The target was the GIY-YIG domain of UvrABC system protein C from Christiangramia forsetii: NSPGVYQYFDKNGKILYVGKAKNLKKRVTSYFNKNHDSHRIGVMVKKICEIKHIVVASETDALLLENNLIKKHQPRFNV

The starting binder was this nanobody: QGQLVESGGGLVQPGGSLRLSCADAGDDFILYTSAWYRQAPGKERELVARILPGGAASYADFVKGRFTISRDNAKSTLYLQMNSLKPEDTAMYYCARRSIIVDPGSRRTYWGQGTRVTVSA

Predicted structure:
């Protein structure tokens, strides 16, 4: 229900991807429910072991946090 | 709250096979890491196999090559195919699940009541 930023991690704790969502459960479920046209996304989905979510006050805060985390960590599966 | 219900246990001769099933009546099966554990009398419960939501599986050293864990997300069901069974595999087998989303309320492991497997000549 609240805007937030999510982070996918592999079994070794390495960050795979950073994204933002208004509904974490719905967004994450969509990654697992579909056959992916992209081999890249399929590889990522098989590696997901844990997901962390950071709730923020606004959509603007979520965008800023997402951008900062992508810049900081340069996750393998972000563009 | 949905419950985990195991089935498929029984008595089997050494070298035989069994397929265990675990029906998960709870919501959000696709978001769980799921596993089979076993407990023999007088011993601690031990991990047999684990499977991630994306399908990656891992196994305890003692079952490598003989057991296969799988999941059917459409049916919310976890399976354990057990081949080449040995008397040492005799135990109560439990399914378990835990959410992959890390927050205080979702770290709880949920357990089934178990299904008994007996391997004897």
């Amino acid at each position: 229900n609240s805007p937030g930023v999510y982070q996918y991690f592999d079994k070794n704790g390495k960050i795979l991807y950073v994204g933002k969502a208004k509904n974490l459960k719905k967004r994450v479920t969509s990654y697992f429910n579909k056959n992916h046209d992209s081999h890249r996304i399929g590889v990522m989905v098989k590696k997901i072991c844990e997901i962390k979510h950071i709730v923020v006050a606004s959509e603007t805060d979520a965008l800023l946090l997402e951008n900062n985390l992508i810049k900081k960590h340069q996750p393998r599966f972000n563009v | 709250q949905g419950q985990l219900v195991e089935s498929g246990g029984g008595l089997v001769q050494p070298g035989g096979s069994l397929r265990l099933s675990c029906a998960d009546a709870g919501d959000d099966f696709i978001l769980y890491t799921s596993a089979w554990y076993r407990q023999a009398p007088g011993k601690e419960r031990e991990l047999v196999a684990r499977i991630l939501p994306g399908g990656a599986a891992s196994y305890a050293d003692f079952v490598k090559g003989r057991f296969t864990i799988s999941r059917d997300n459409a049916k919310s069901t976890l399976y354990l195919q057990m081949n080449s069974l040995k008397p040492e595999d005799t135990a109560m087998y439990y399914c378990a699940r835990r959410s992959i989303i890390v927050d205080p309320g979702s770290r709880r492991t949920y357990w089934g009541q178990g299904t008994r497997v007996t391997v004897s000549a």

The site on the target had two parts: a helical patch carrying K25, F32 and N33, and a strand running from C49 to H53. The nanobody's first two binding loops, CDR1 and CDR2, met the helical patch, while CDR3 lay along the strand.

All structures and binding outcomes here were computational predictions, and none was measured experimentally. Numbering is sequential along each chain, with no antibody scheme, and mutations always belong to the binder.

## Trial 1

In the starting design, binder I30 touched target F32 and N33, binder P53 rested on that same phenylalanine, and binder G54 grazed it. I30A+P53M+G54M changed all three and was inferior by the score. No reliable binding arrangement emerged, so lost cover over the aromatic ring was only a possible explanation.

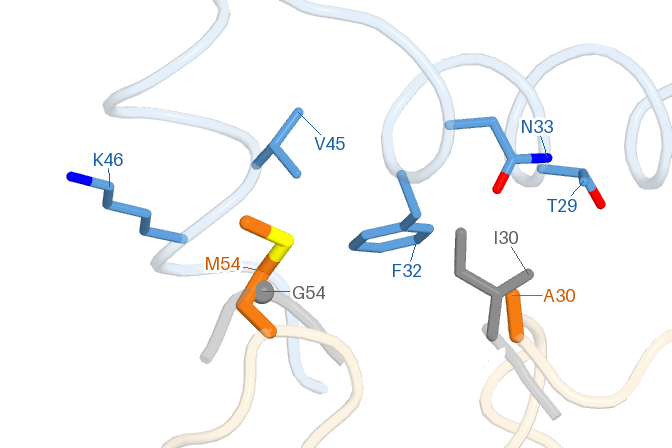
G54M and I30A near target F32, N33 and V45, with old side chains in gray, new ones in orange and target residues in blue. These views use one predicted model apiece and draw its polar contacts as dashes; some don't hold up in repeat predictions, and the text doesn't count them.

## Trial 2

L52V+I101V+V102R+R107N fell mostly in CDR3. There, I101 touched target L24, V102 hydrogen-bonded to the backbone of target I51, and R107 formed a salt bridge with target E50. The modelled interaction got weaker, and the binder's placement became uncertain. Removing the arginine from its charge pair may have contributed.

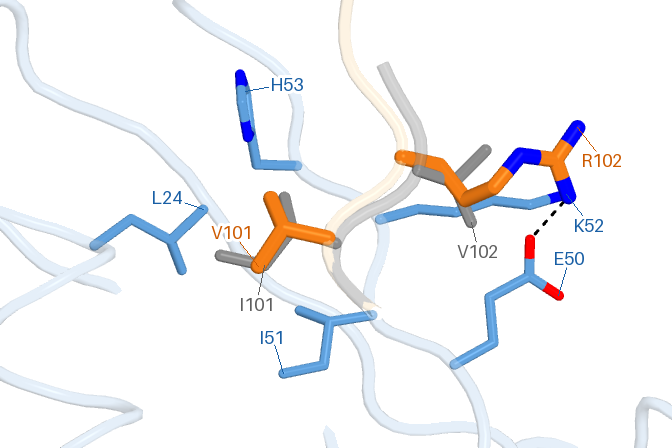
V102R and I101V beside target L24 and the strand from E50 to H53.

## Trial 3

Next came P53D+I101Y, replacing the proline against target F32 and the isoleucine against target L24. The pair was predicted to be very damaging. The new contacts could not be trusted, but a carboxylate would plausibly be a poor partner for a nonpolar ring.

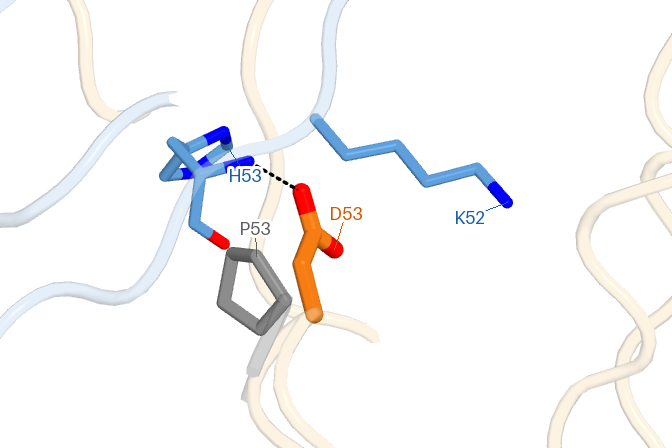
P53D with target K52 and H53, the old binder overlaid on the new pose.

## Trial 4

Binder D28 paired with target K25, while binder G54 skimmed target F32, V45 and K46. D28E+G54F was predicted to be tolerated, without improving on the starting design. Glutamate kept the salt bridge, phenylalanine lay against target F32 and V45, and binder V102 added a backbone hydrogen bond to target H53. Binder P53 and I100 lost packing, however, so gains and losses may have cancelled.

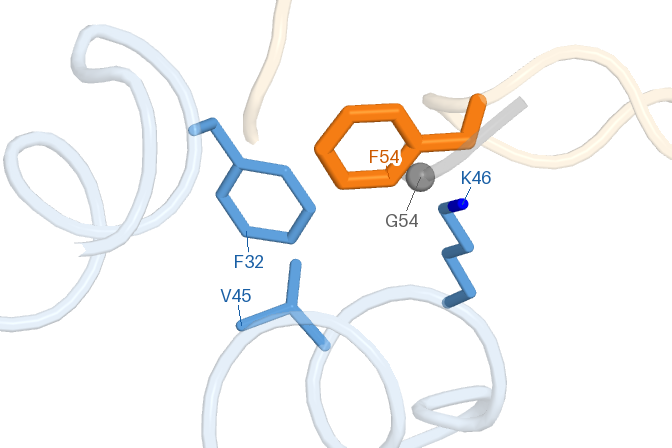
G54F beside target F32, V45 and K46.

## Trial 5

D103T+T109I altered two CDR3 residues that had no lasting contact with the target. The modelled interaction stayed about the same, and the starting design remained the best design so far. Neither replacement engaged the target, which probably explained the indifference.

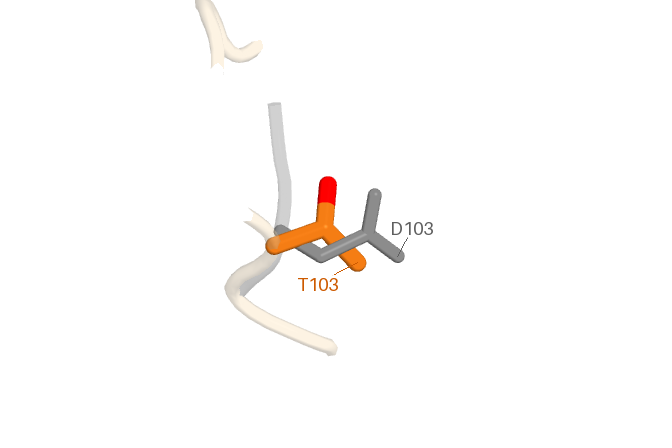
D103T, with no target residue near enough to draw.

## Trial 6

L52Y+I100A enlarged one side chain and trimmed another. Binder L52 had brushed target K46, I48 and C49, and binder I100 had pressed against target F32, C49 and I51. The result was far superior by the score and became the best design so far.

Tyrosine now lay against target C49, and alanine kept the hydrogen bond to target I51, since that bond needs only backbone atoms. Binder L31 reached target F32, and binder I101 reached target H53. Perhaps the smaller residue let the loops settle while tyrosine supplied surface, although neither mutation was tested alone.

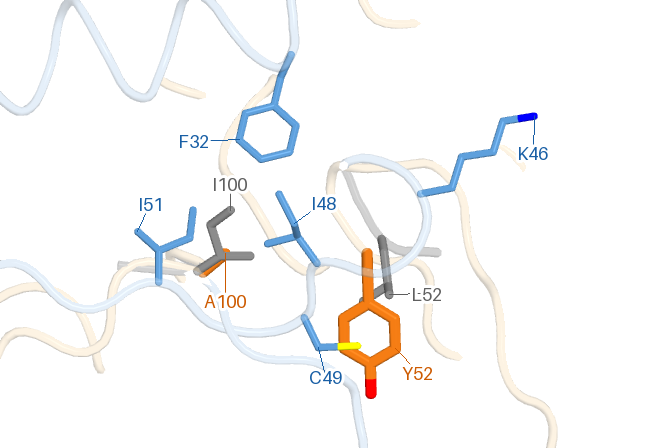
I100A and L52Y among target F32, C49 and I51.

## Trial 7

T33I+S34L+A56L+G105D worked at the margins: binder T33 grazed target C49, binder A56 grazed target K46, and the other two had no regular partner. The set was predicted to be slightly advantageous and was carried forward. Leucine 56 added a faint touch on target C49, too little to explain the gain with confidence.

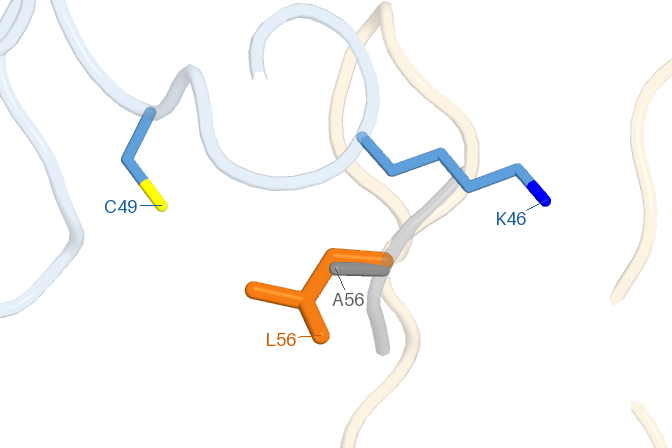
A56L near target K46 and C49.

## Trial 8

D28Y+I30L+G54V replaced the aspartate paired with target K25, the isoleucine on target F32 and N33, and the glycine near target V45. The modelled interaction got much weaker, with no dependable pose. Tyrosine cannot make the salt bridge, which was one likely cost among three simultaneous changes.

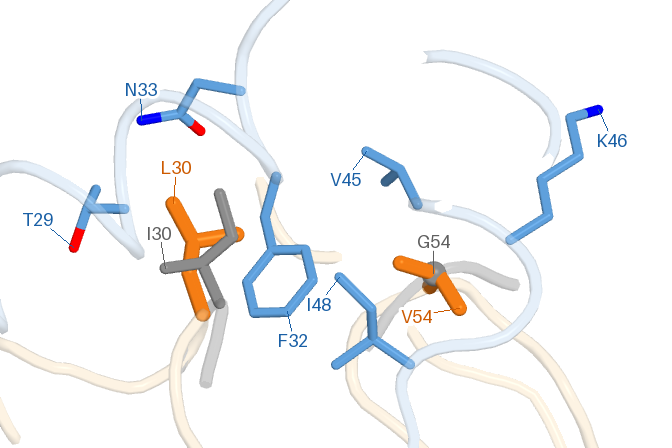
G54V and I30L around target F32, N33 and V45.

## Trial 9

Binder Y52 sat on target C49, binder A100 met target I51, and binder G54 and L56 lightly touched target K46. Changing them through Y52I+G54Y+L56Y+A100L gave a design far inferior by the score. Its position on the target was unresolved. Both mutations from trial 6 had been overwritten, and the added bulk may also have crowded the site.

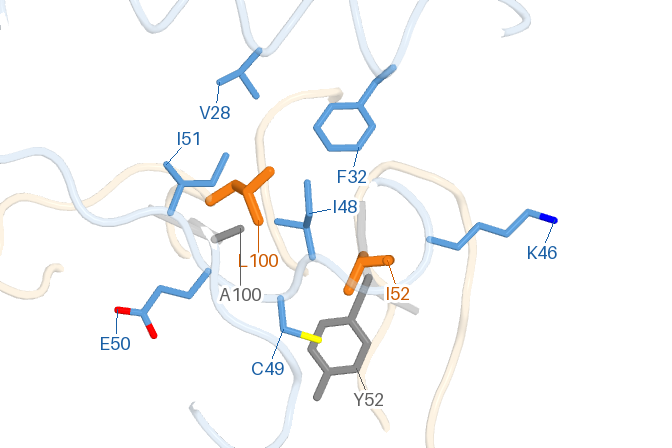
A100L and Y52I with target F32, C49 and I51.

## Trial 10

Y32N+D103T+S106G involved only residues without a persistent target contact. The modelled interaction got stronger, and all three mutations joined the best design so far. The new residues also stayed clear of the target, but binder V102 gained packing against target K52. Glycine might have eased the CDR3 loop into a better shape, though the contacts did not establish a cause.

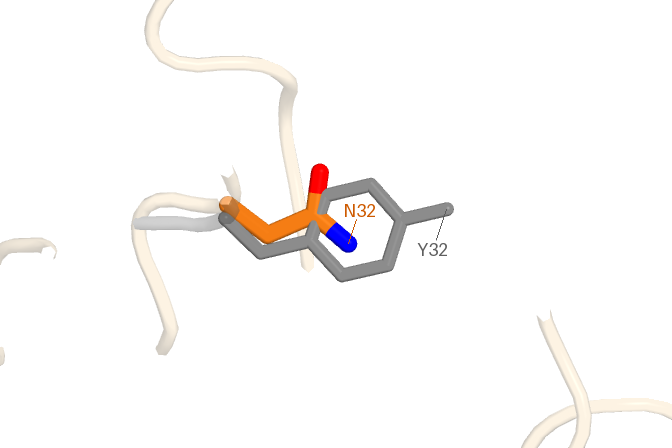
Y32N, with no target residue within drawing distance.

## Trial 11

G55I+V102L changed a glycine that skimmed target K46 and the valine lying against target E50 and K52. This was predicted to be strongly damaging. Leucine kept the backbone bond but lost target K52, and isoleucine found no steady partner. New contacts elsewhere, including a salt bridge from binder R98 to target E50, did not compensate. Valine's preference for strands, or glycine's freedom to turn, may have mattered more.

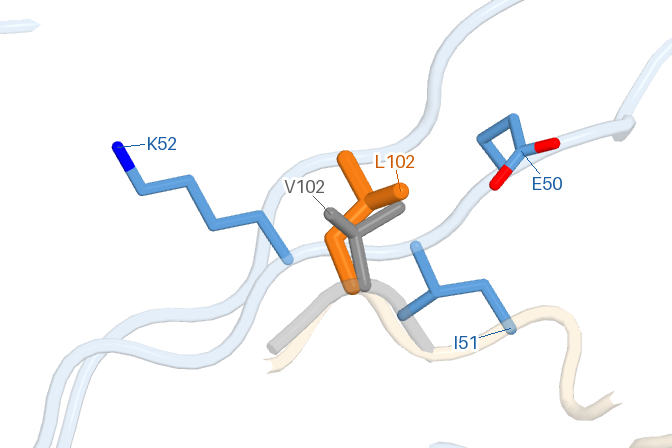
V102L alongside target E50, I51 and K52.

## Trial 12

Both residues changed in L31V+G54M bordered target F32, the leucine closely and the glycine faintly. By the score, the variant was far inferior. The binder shifted, placing valine on target L24 and V28 and methionine on target F32 and I48. The salt bridge to target K25 disappeared, as did the backbone bond from binder A100 to target I51. The new packing apparently came at the expense of these anchors.

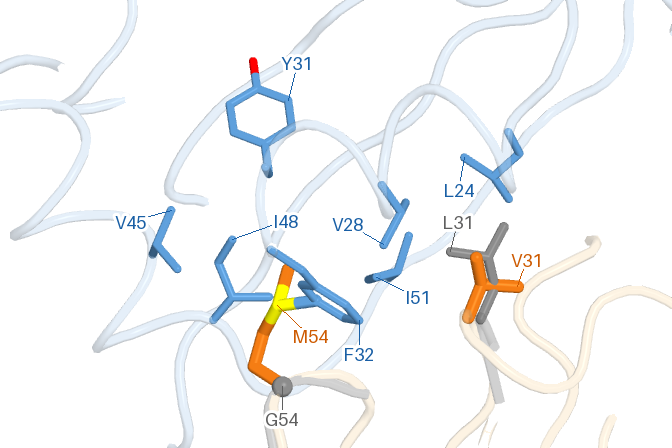
L31V and G54M with target L24, V28, F32 and I48, the old binder overlaid on the new pose.

## Trial 13

L56V+A100I+V102I altered the leucine near target K46 and C49, plus the two residues hydrogen-bonded to target I51. The modelled interaction weakened. Both bonds survived, and binder I100 spread across target I48 through I51, but binder I102 lacked the contact with target K52. More contact at position 100 did not ensure a better fit, possibly because the extra bulk disturbed the strand pairing.

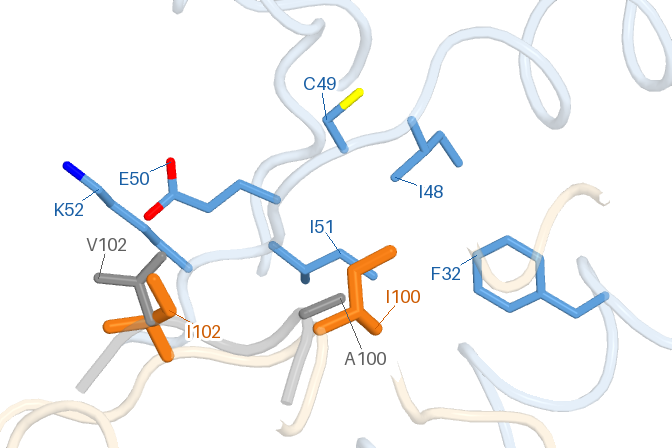
A100I and V102I with target F32 and I48 through K52.

## Trial 14

In P53A+L56V+D105G+T109I, the proline had rested on target F32, the leucine had brushed target K46 and C49, and the others had no stable contact. The combination was predicted to be damaging. Alanine still met target F32, valine met target K47 and C49, and binder G54 gained a backbone bond to target I48. Binder V102 lost target K52, however, which may have outweighed those additions.

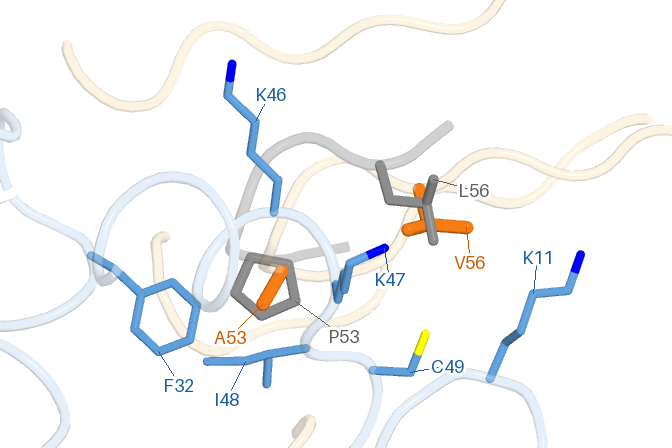
L56V and P53A near target F32, K47 and C49.

## Trial 15

L31N+G54K+R107N replaced two neighbours of target F32 and the arginine paired with target E50. The design proved far inferior by the score and could not be placed reliably. Polar groups beside the ring, a lysine near target K46 and removal of the charge pair were all plausible costs.

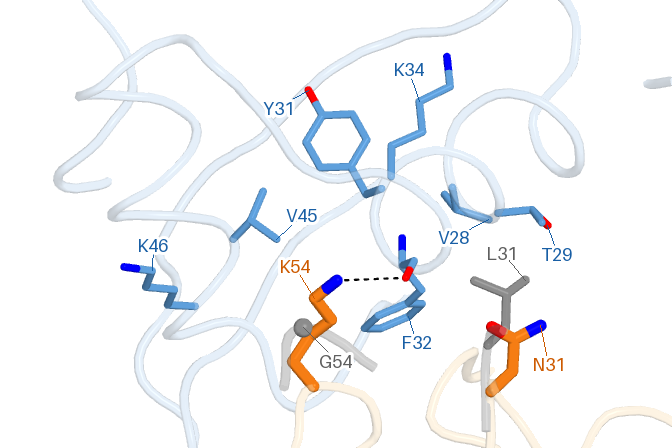
G54K and L31N around target F32, V45 and K46.

## Trial 16

Y52L+L56G+S58T+A100I restored the starting residues at positions 52 and 100, which touched target C49 and I51 respectively, and changed two peripheral CDR2 residues. The modelled interaction became much weaker. Leucine still touched target C49, and isoleucine returned to target F32 and C49. This mirrored trial 6, supporting the inference that tyrosine and alanine together suited the site.

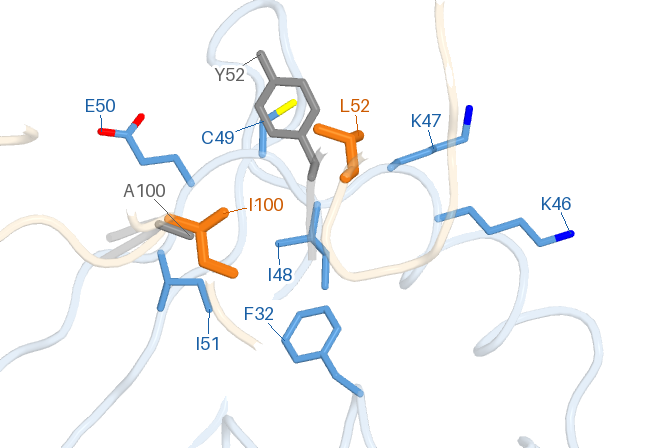
A100I and Y52L beside target F32, C49 and I51.

## Trial 17

Of the residues changed in N32S+L56V+T109I, only the leucine reached the target, lightly, at K46 and C49. The variant was inferior by the score. Valine grazed target K46 and K47, binder I30 gained target T29, and binder V102 lost target K52. Every variant with L56V had shared that loss and fared worse, casting suspicion on the mutation without isolating it.

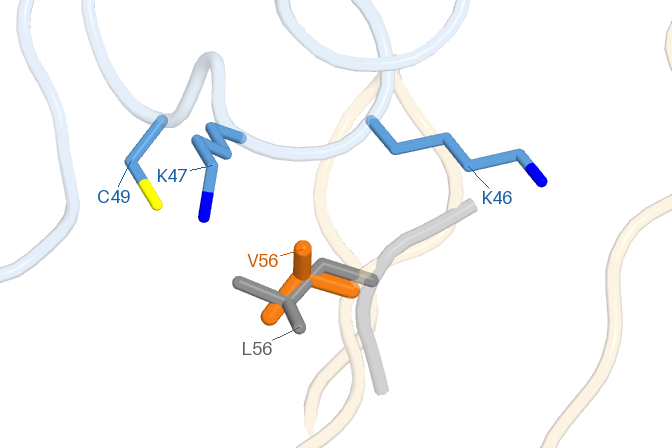
L56V near target K46, K47 and C49.

## Trial 18

N32Y+S58T+T109I changed three residues lacking any consistent target partner. It was predicted to be tolerated, made no new contacts and was not carried forward. Since tyrosine returned to position 32 at no evident cost, Y32N was probably not the main source of the gain in trial 10.

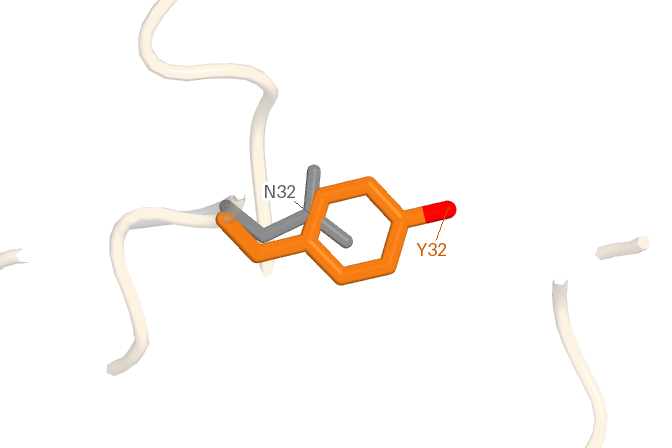
N32Y, with no target residue close enough to show.

## The overall best design

The best design came from trial 10 and carried Y32N+T33I+S34L+L52Y+A56L+I100A+D103T+G105D+S106G. It was far superior to the start by the score, and its interface was predicted with moderate confidence.

Its sequence was: QGQLVESGGGLVQPGGSLRLSCADAGDDFILNILAWYRQAPGKERELVARIYPGGLASYADFVKGRFTISRDNAKSTLYLQMNSLKPEDTAMYYCARRSAIVTPDGRRTYWGQGTRVTVSA

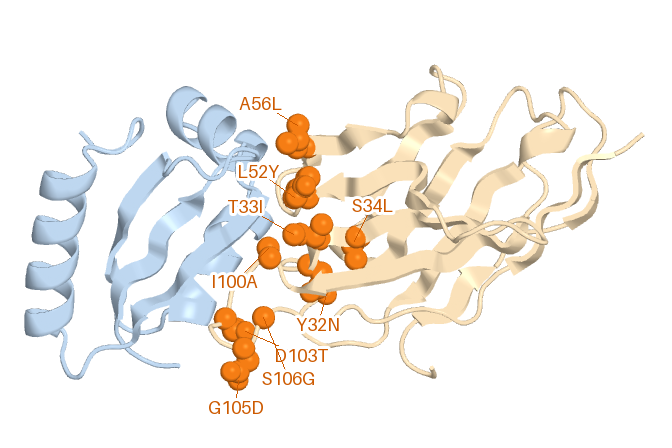
The whole final complex, with the target in pale blue, the binder in pale orange and side chains that differ from the start as orange spheres.

Along the target's strand, the predictions favored backbone pairing from binder positions 100 and 102 to target I51. The clearest preference was for a small alanine at 100 together with an aromatic tyrosine at 52, the latter against target C49. Binder I101 covered target I51 and H53, while binder V102 reached target E50 and K52.

At the helical patch, they favored nonpolar binder residues I30, L31 and P53 around target F32. Complementary charges completed the interface, binder D28 with target K25 and binder R107 with target E50, and glutamate appeared acceptable at 28. At the rim, leucine seemed preferable to valine at binder position 56.

The predictions disfavored combinations that enlarged binder positions 100 or 102, put polar side chains beside target F32, or removed either salt bridge. Replacing binder G54 never brought a gain, although the variant with phenylalanine was tolerated. Because mutations always came in groups, these preferences were firmer for combinations than for any single residue.